# Nanobody design against a Lactobacillus PemK/MazF toxin

The starting design is a 120-residue nanobody with no reliably defined placement on its target, a type II toxin-antitoxin PemK/MazF family toxin from an unclassified Lactobacillus. Nothing here is measured: all structures and binding outcomes are computed.

Target sequence: MTTNFNVNDIVDAYVTYFEGEGGKRRPVLVVGRDNDTVDVLKITSKYEGKSKSVKAHRYPLKDWQIEGLSKSSYVDIMAIQKLYIPEQRYMIKRGTITDDDLEGLAKFITKYA

Starting nanobody: QVQLQESGGGLVQAGGSLRLSCAASGSSGIIWIKGWYRQAPGKQRELVAHSIFDIGIEYADSVKGRFTISRDNAKNTVYLQMNSLKPEDTAVYYCNAGAQGWKDGYLKYWGQGTQVTVSS

Predicted complex (target, then binder):
């Protein structure tokens, strides 16, 4: 398997909805890799109008523009999914999380317990 | 439903070693085992080690250099190798996990704990 997608990459991939049927293509942060799979966290632009509980789990990316995102975006630290790479038709790398955002994300995850 | 099972605790003399395991089962959903906490009698539960996915690891200062966390993502299992154990490491050790719930809900899970007792 080629290793075009590494930990800390931000990629577009097809992600199924947590419950129910279907999915959509969306940016994800690669946080783990095993041979045929990647573990990803969903990236969303939705923040306003969400409950305090939901907002507590969405880390605001500081450098989203240079990380390859088209608008203000958040990493949802509880929305992890395992993707099986051979089942993806189009996985496209958008960028790589910056060192500043990686440090901020790690601190954010550590405080959430 | 997610179930966390700790194992590997026991009685050991100071200077000894133990290896704890935490395995997640019972759900086909996405489960993230965060790491290990411990609670000594009369004290608050404290962090021992976090595995921040594959992007980082954090240890409590009191265990740095002696404890090592590792992860087997294929088995959905997290380990804690504890070397050079001291009597002050005596505690119930718990693993902690998160999972996504219904309609953007977030679920937190704790294991029942495994006792580690270090005698002098």
């Amino acid at each position: 398997m080629t290793t075009n997608f590494n930990v800390n990459d931000i990629v577009d991939a097809y992600v199924t909805y947590f419950e129910g049927e279907g999915g959509k293509r969306r940016p994800v942060l690669v946080v783990g890799r095993d041979n045929d799979t990647v573990d990803v966290l969903k990236i969303t632009s939705k923040y306003e109008g969400k409950s305090k509980s939901v907002k507590a789990h969405r880390y605001p990316l500081k450098d989203w523009q240079i990380e390859g995102l088209s608008k203000s975006s958040y990493v949802d630290i509880m929305a992890i999914q395992k993707l099986y790479i051979p089942e993806q038709r189009y996985m496209i790398k958008r960028g790589t999380i910056t060192d500043d955002d990686l440090e901020g994300l790690a601190k954010f995850i550590t405080k959430y317990a | 439903q997610v179930q966390l099972q700790e194992s590997g605790g026991g009685l050991v003399q100071a200077g000894g070693s133990l290896r704890l395991s935490c395995a997640a089962s019972g759900s086909s959903g996405i489960i993230w085992i965060k790491g290990w906490y411990r609670q000594a009698p009369g004290k608050q539960r404290e962090l021992v080690a976090h595995s921040i996915f594959d992007i980082g690891i954090e240890y409590a200062d009191s265990v740095k250099g002696r404890f090592t966390i590792s992860r087997d993502n294929a088995k959905n299992t997290v380990y804690l190798q504890m070397n050079s154990l001291k009597p002050e490491d005596t505690a119930v050790y718990y693993c902690n996990a998160g999972a996504q719930g219904w309609k953007d809900g977030y679920l937190k899970y704790w294991g029942q704990g495994t006792q580690v007792t270090v005698s002098s």

Residues are numbered sequentially along each chain, not by an antibody scheme. Each round makes replacements in the template, the best design so far.

## Across the binding loops

Round 1 combines I52V in CDR2 with G98T, G101D and Y106W in CDR3. Predicted binding is about the same, and the starting design remains the template. Neither version settles convincingly on the toxin, so there are no trustworthy contacts to compare.

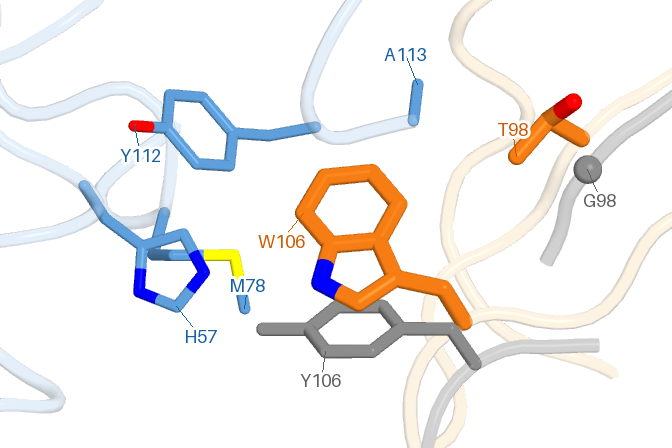
Y106W and G98T near target H57, M78, Y112 and A113, with the old binder overlaid on the new pose (old side chains gray, new orange, target residues blue). Throughout, dashed lines are the polar contacts of just the one model drawn; the discussion ignores those that don't recur across predictions.

Round 2 makes D54I in CDR2, a predicted loss that is discarded. A branched hydrocarbon takes the place of a small acid, but with the placement still uncertain, contacts cannot explain the result.

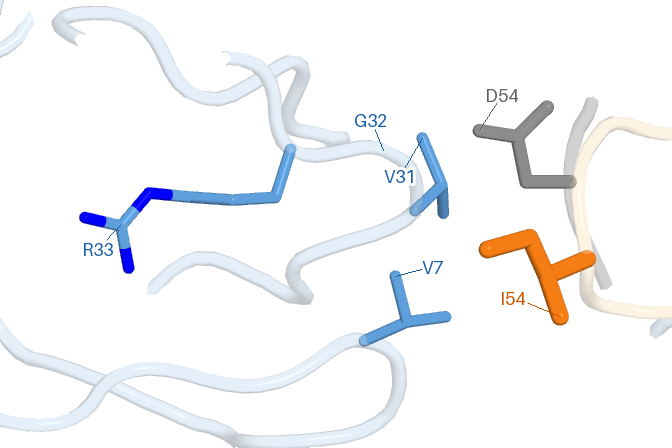
D54I beside target V7, V31, G32 and R33.

Round 3 tries K108V in CDR3, and predicted affinity holds roughly level. Removing the positive charge leaves the docking unresolved, and K108 stays.

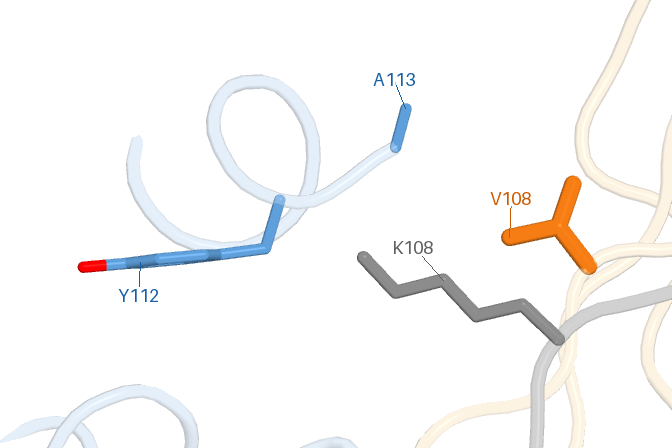
K108V with target Y112 and A113.

Round 4 introduces G101E in CDR3, with little change in predicted binding. Swapping flexible glycine for an acid brings no clear binding mode, and it is not kept.

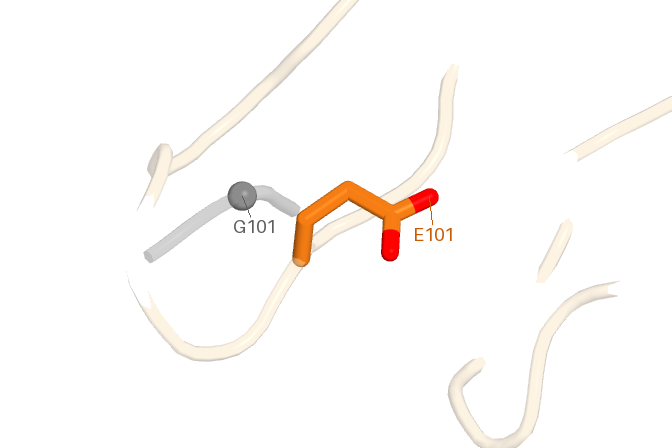
G101E, with the old binder overlaid on the new pose and no target residue near enough to draw.

Round 5 makes G56Y in CDR2, which is predicted to boost binding. The nanobody now takes a defined position, with Y56 lying against E103 and A106 on a target helix. The ring plausibly supplies an anchoring surface that glycine lacks. Y56 enters the template.

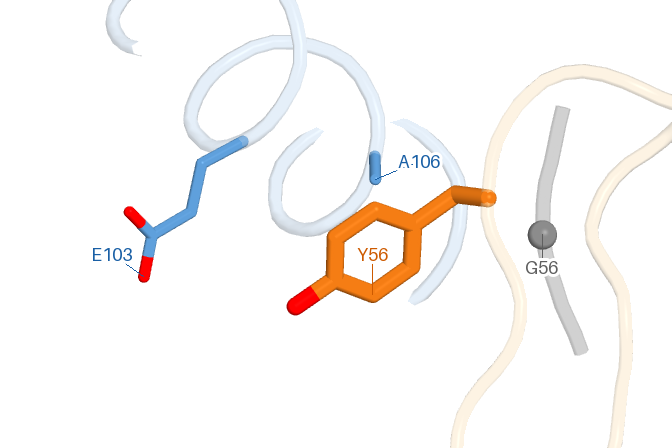
G56Y beside target E103 and A106.

Round 6 combines I33F in CDR1 with D54A and Y106N, and predicted affinity falls. F33 loses isoleucine's light touch on target I109 and A113. A54 keeps the backbone hydrogen bond to target V31 but loses contact with G32. Where Y106 rests against target Y112 and A113 and hydrogen-bonds to the I77 backbone, N106 only grazes the first two. Reduced packing may explain the loss, despite a new contact between binder W102 and target F18. The template stands.

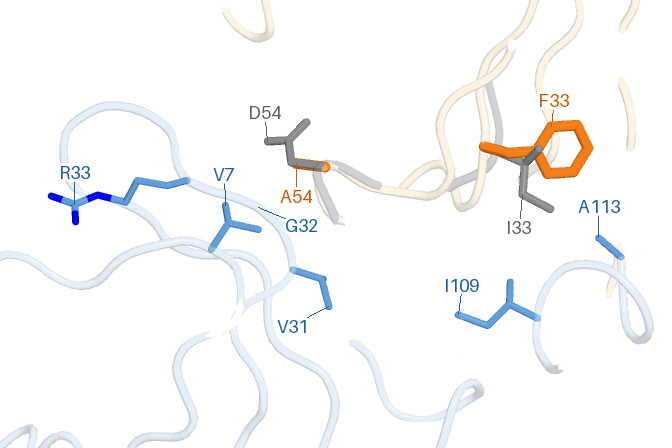
D54A and I33F with target V7, V31, G32, R33, I109 and A113.

Round 7 brings I52V, W102S and Y106F, a predicted gain, and all are carried forward. V52 meets target A106 and I109 as isoleucine does, while neither residue at 102 has a lasting partner. F106 gives up the hydrogen bond to target I77 but stays against Y112 and A113, suggesting that the ring matters more than the hydroxyl. Binder H50 also reaches target T110. The gain cannot be assigned to one replacement.

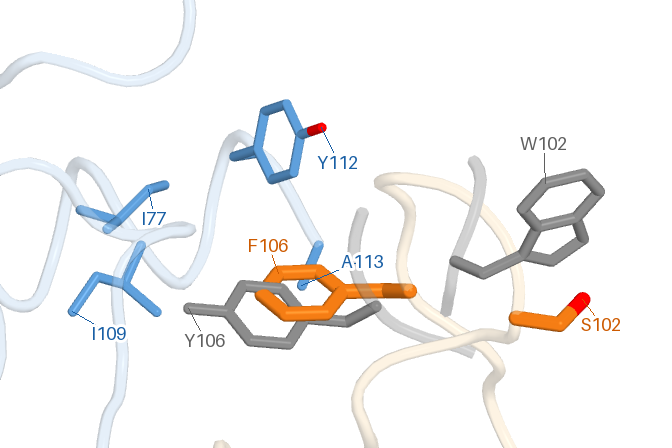
Y106F and W102S with target I77, I109, Y112 and A113.

## Around the target's 77–80 segment

Round 8 makes F53L in CDR2 and G98V, A99Q and D104N in CDR3. Predicted binding is stronger, and the set joins the template. The smaller L53 retains target V31 and I80 but releases L41 and I109. V98 brushes target A113, Q99 has no regular partner, and position 104 trades a backbone hydrogen bond to target Y112 for contact with M78. Binder W32 and Q100 now meet target A79, and Q100 hydrogen-bonds to the I80 backbone, so the benefit may come indirectly from loops reseating.

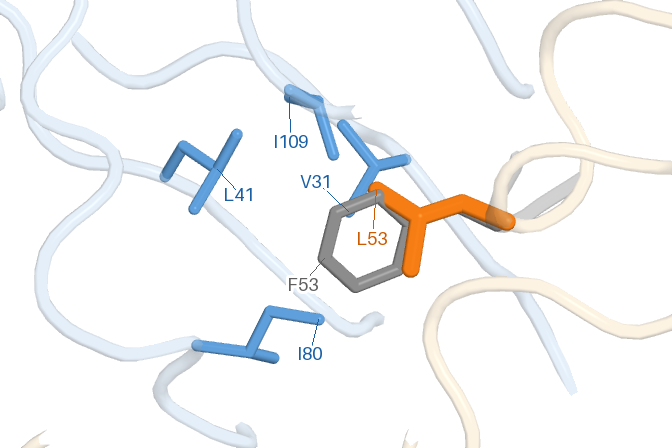
F53L among target V31, L41, I80 and I109.

Round 9 tests W32Y alone in CDR1, and predicted affinity rises. Tryptophan spreads over target L41, I77, A79, I80 and I109. Tyrosine covers only I77 and I80 but adds a hydrogen bond to the I77 backbone. Binder I30, I33 and V98 also settle against target D39, I109 and A113, respectively. The slimmer ring probably satisfies a backbone polar group while letting its neighbours approach. Y32 is kept.

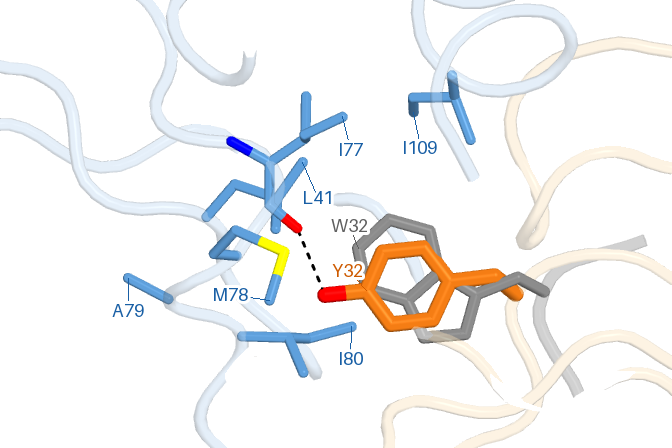
W32Y with target L41, I77, M78, A79, I80 and I109.

Round 10 combines I31F, V98M and Q100L for a predicted gain, giving a new template. Position 31 has no persistent target contact before or after. The longer M98 adds target Y112 to its contact with A113, and L100 lies against target M78, which glutamine only skims. Better nonpolar coverage is a likely reason, although the individual effects are not separated.

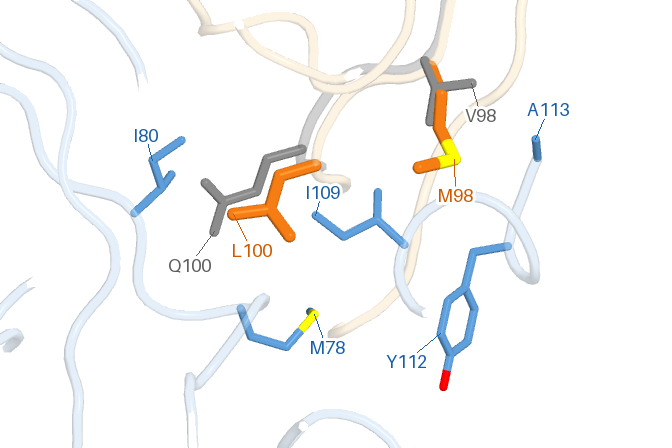
Q100L and V98M with target M78, I80, I109, Y112 and A113.

## The target's V31 strand and the wider interface

Round 11 makes V52I, L53V and I55S in CDR2. Predicted affinity falls sharply, and none is kept. Positions 52 and 53 retain their partners. I55, however, sits among target V31, L102 and L105, and serine loses both leucines while forming hydrogen bonds with target N8 and the V31 backbone. Those bonds seem a poor exchange for buried hydrocarbon, though the other replacements may contribute.

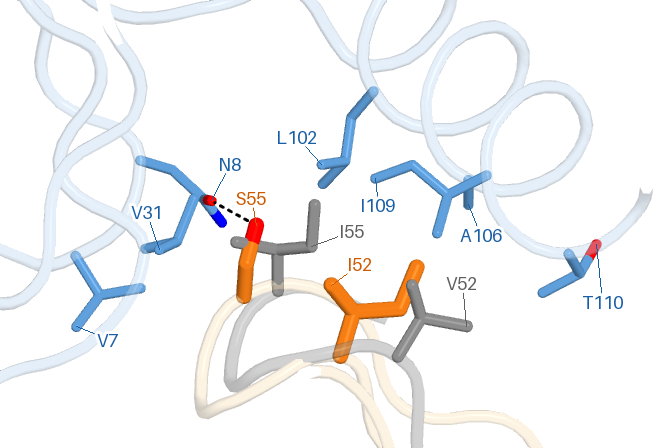
I55S and V52I with target V7, N8, V31, L102, A106, I109 and T110.

Round 12 tries G105M in CDR3, leaving predicted binding essentially unchanged. Like glycine, methionine only grazes target M78, so its extra length apparently buries little. The template keeps G105.

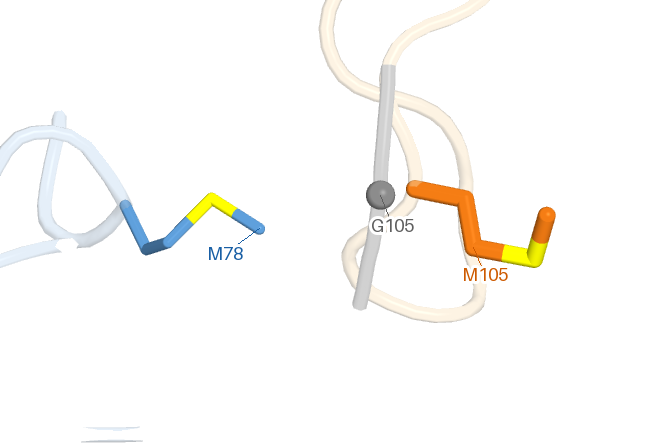
G105M beside target M78.

Round 13 combines D54E, I55Y and F106Y, which together are predicted to diminish binding greatly. D54 fits against target V7 and G32 and hydrogen-bonds to the backbones of V31 and R33. The longer E54 loses both bonds despite carrying the same charge. Y55 keeps target L102 but shifts from V31 and L105 toward V7 and N8, and Y106 loses target I77. The larger CDR2 side chains may pry the loop off the strand. The set is dropped.

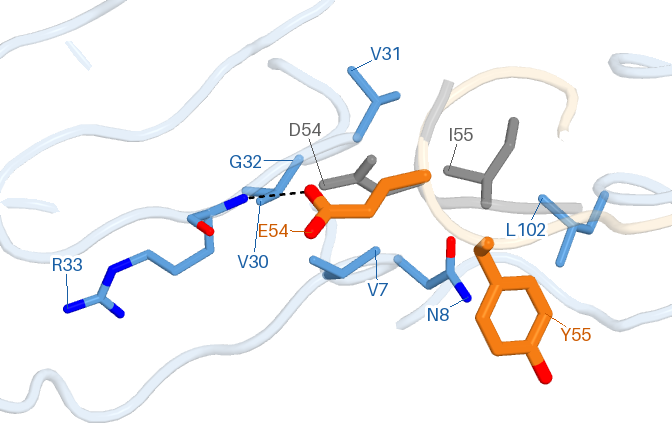
I55Y and D54E with target V7, N8, V30 to R33 and L102.

Round 14 makes I33V, D54Y and I55S, a large predicted loss that leaves the template in place. V33 exchanges target A113 for faint contact with I109 and T110. Y54 retains only target G32, without aspartate's hydrogen bonds, and S55 bonds to target N8 instead of filling the hydrophobic patch. Disruption at 54 and 55 is again the likely cause.

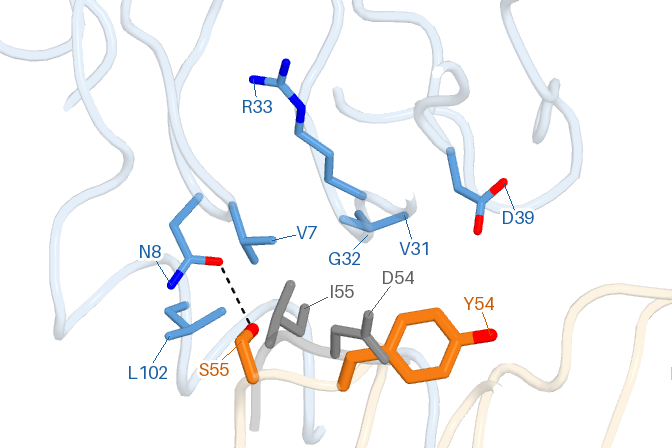
I55S and D54Y with target V7, N8, V31 to R33, D39 and L102.

Round 15 tests Y56W, and predicted affinity hardly moves. Tryptophan keeps target E103 and A106 and extends to L102. Either ring appears sufficient for this helix surface, and Y56 stays.

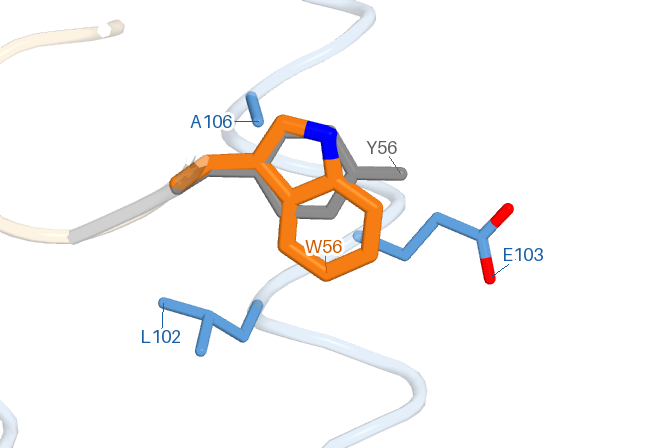
Y56W beside target L102, E103 and A106.

Round 16 brings Y32W, I55N and N104F. Predicted binding is much weaker, and the template is retained. W32 forfeits the hydrogen bond to target I77, reversing round 9, while position 104 remains marginal. N55 leaves target V31, L102 and L105 for V7 and a hydrogen bond to N8. Even the unchanged binder D54 loses its backbone bond to target V31, which suggests that I55 helps hold its neighbour in place.

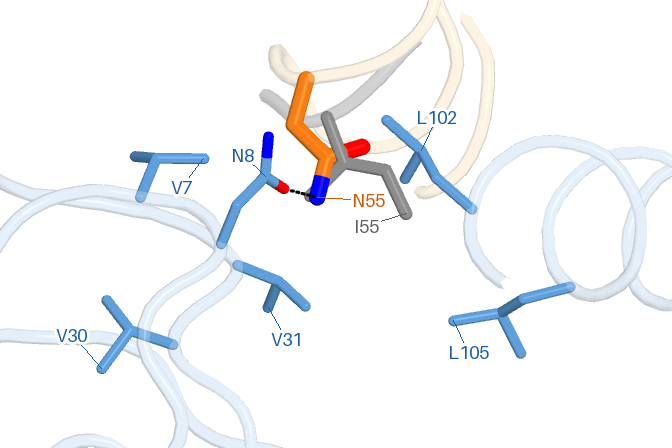
I55N among target V7, N8, V30, V31, L102 and L105.

## The whole interface

The best design is the round 10 template, with a confidently modelled interface and far stronger predicted binding than the start. It carries I31F, W32Y, I52V, F53L, G56Y, G98M, A99Q, Q100L, W102S, D104N and Y106F.

Final nanobody: QVQLQESGGGLVQAGGSLRLSCAASGSSGIFYIKGWYRQAPGKQRELVAHSVLDIYIEYADSVKGRFTISRDNAKNTVYLQMNSLKPEDTAVYYCNAMQLGSKNGFLKYWGQGTQVTVSS

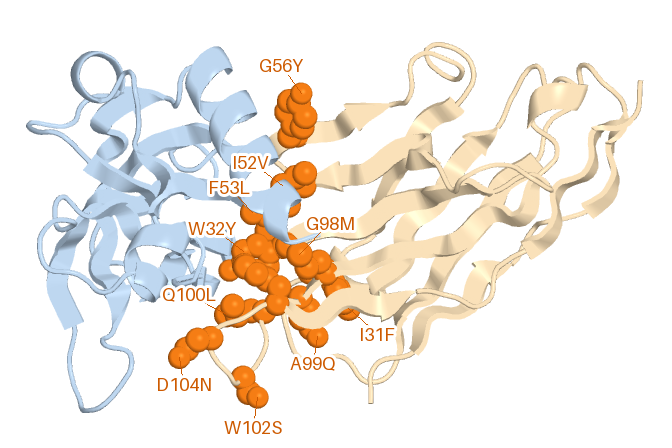
The final complex, with the target pale blue, the binder pale orange and side chains that differ from the start as orange spheres.

The predictions favor a largely nonpolar interface, aligned by hydrogen bonds to the target backbone. In CDR2, that means a compact aspartate at 54 beside the target's V31 strand, isoleucine at 55 among target V31, L102 and L105, and an aromatic ring at 56 over target E103 and A106. Aliphatic residues at 52 and 53 extend this surface.

In CDR1, tyrosine at 32 is preferred to tryptophan and bonds to the target I77 backbone. In CDR3, the favored combination places M98, L100 and F106 over the target's I77, M78, Y112 and A113, although this evidence comes from grouped replacements.

The designs to avoid are those with a polar residue at 55 or larger side chains at 54 and 55. Every large predicted loss includes such a change, always alongside others, and new hydrogen bonds to target N8 do not compensate.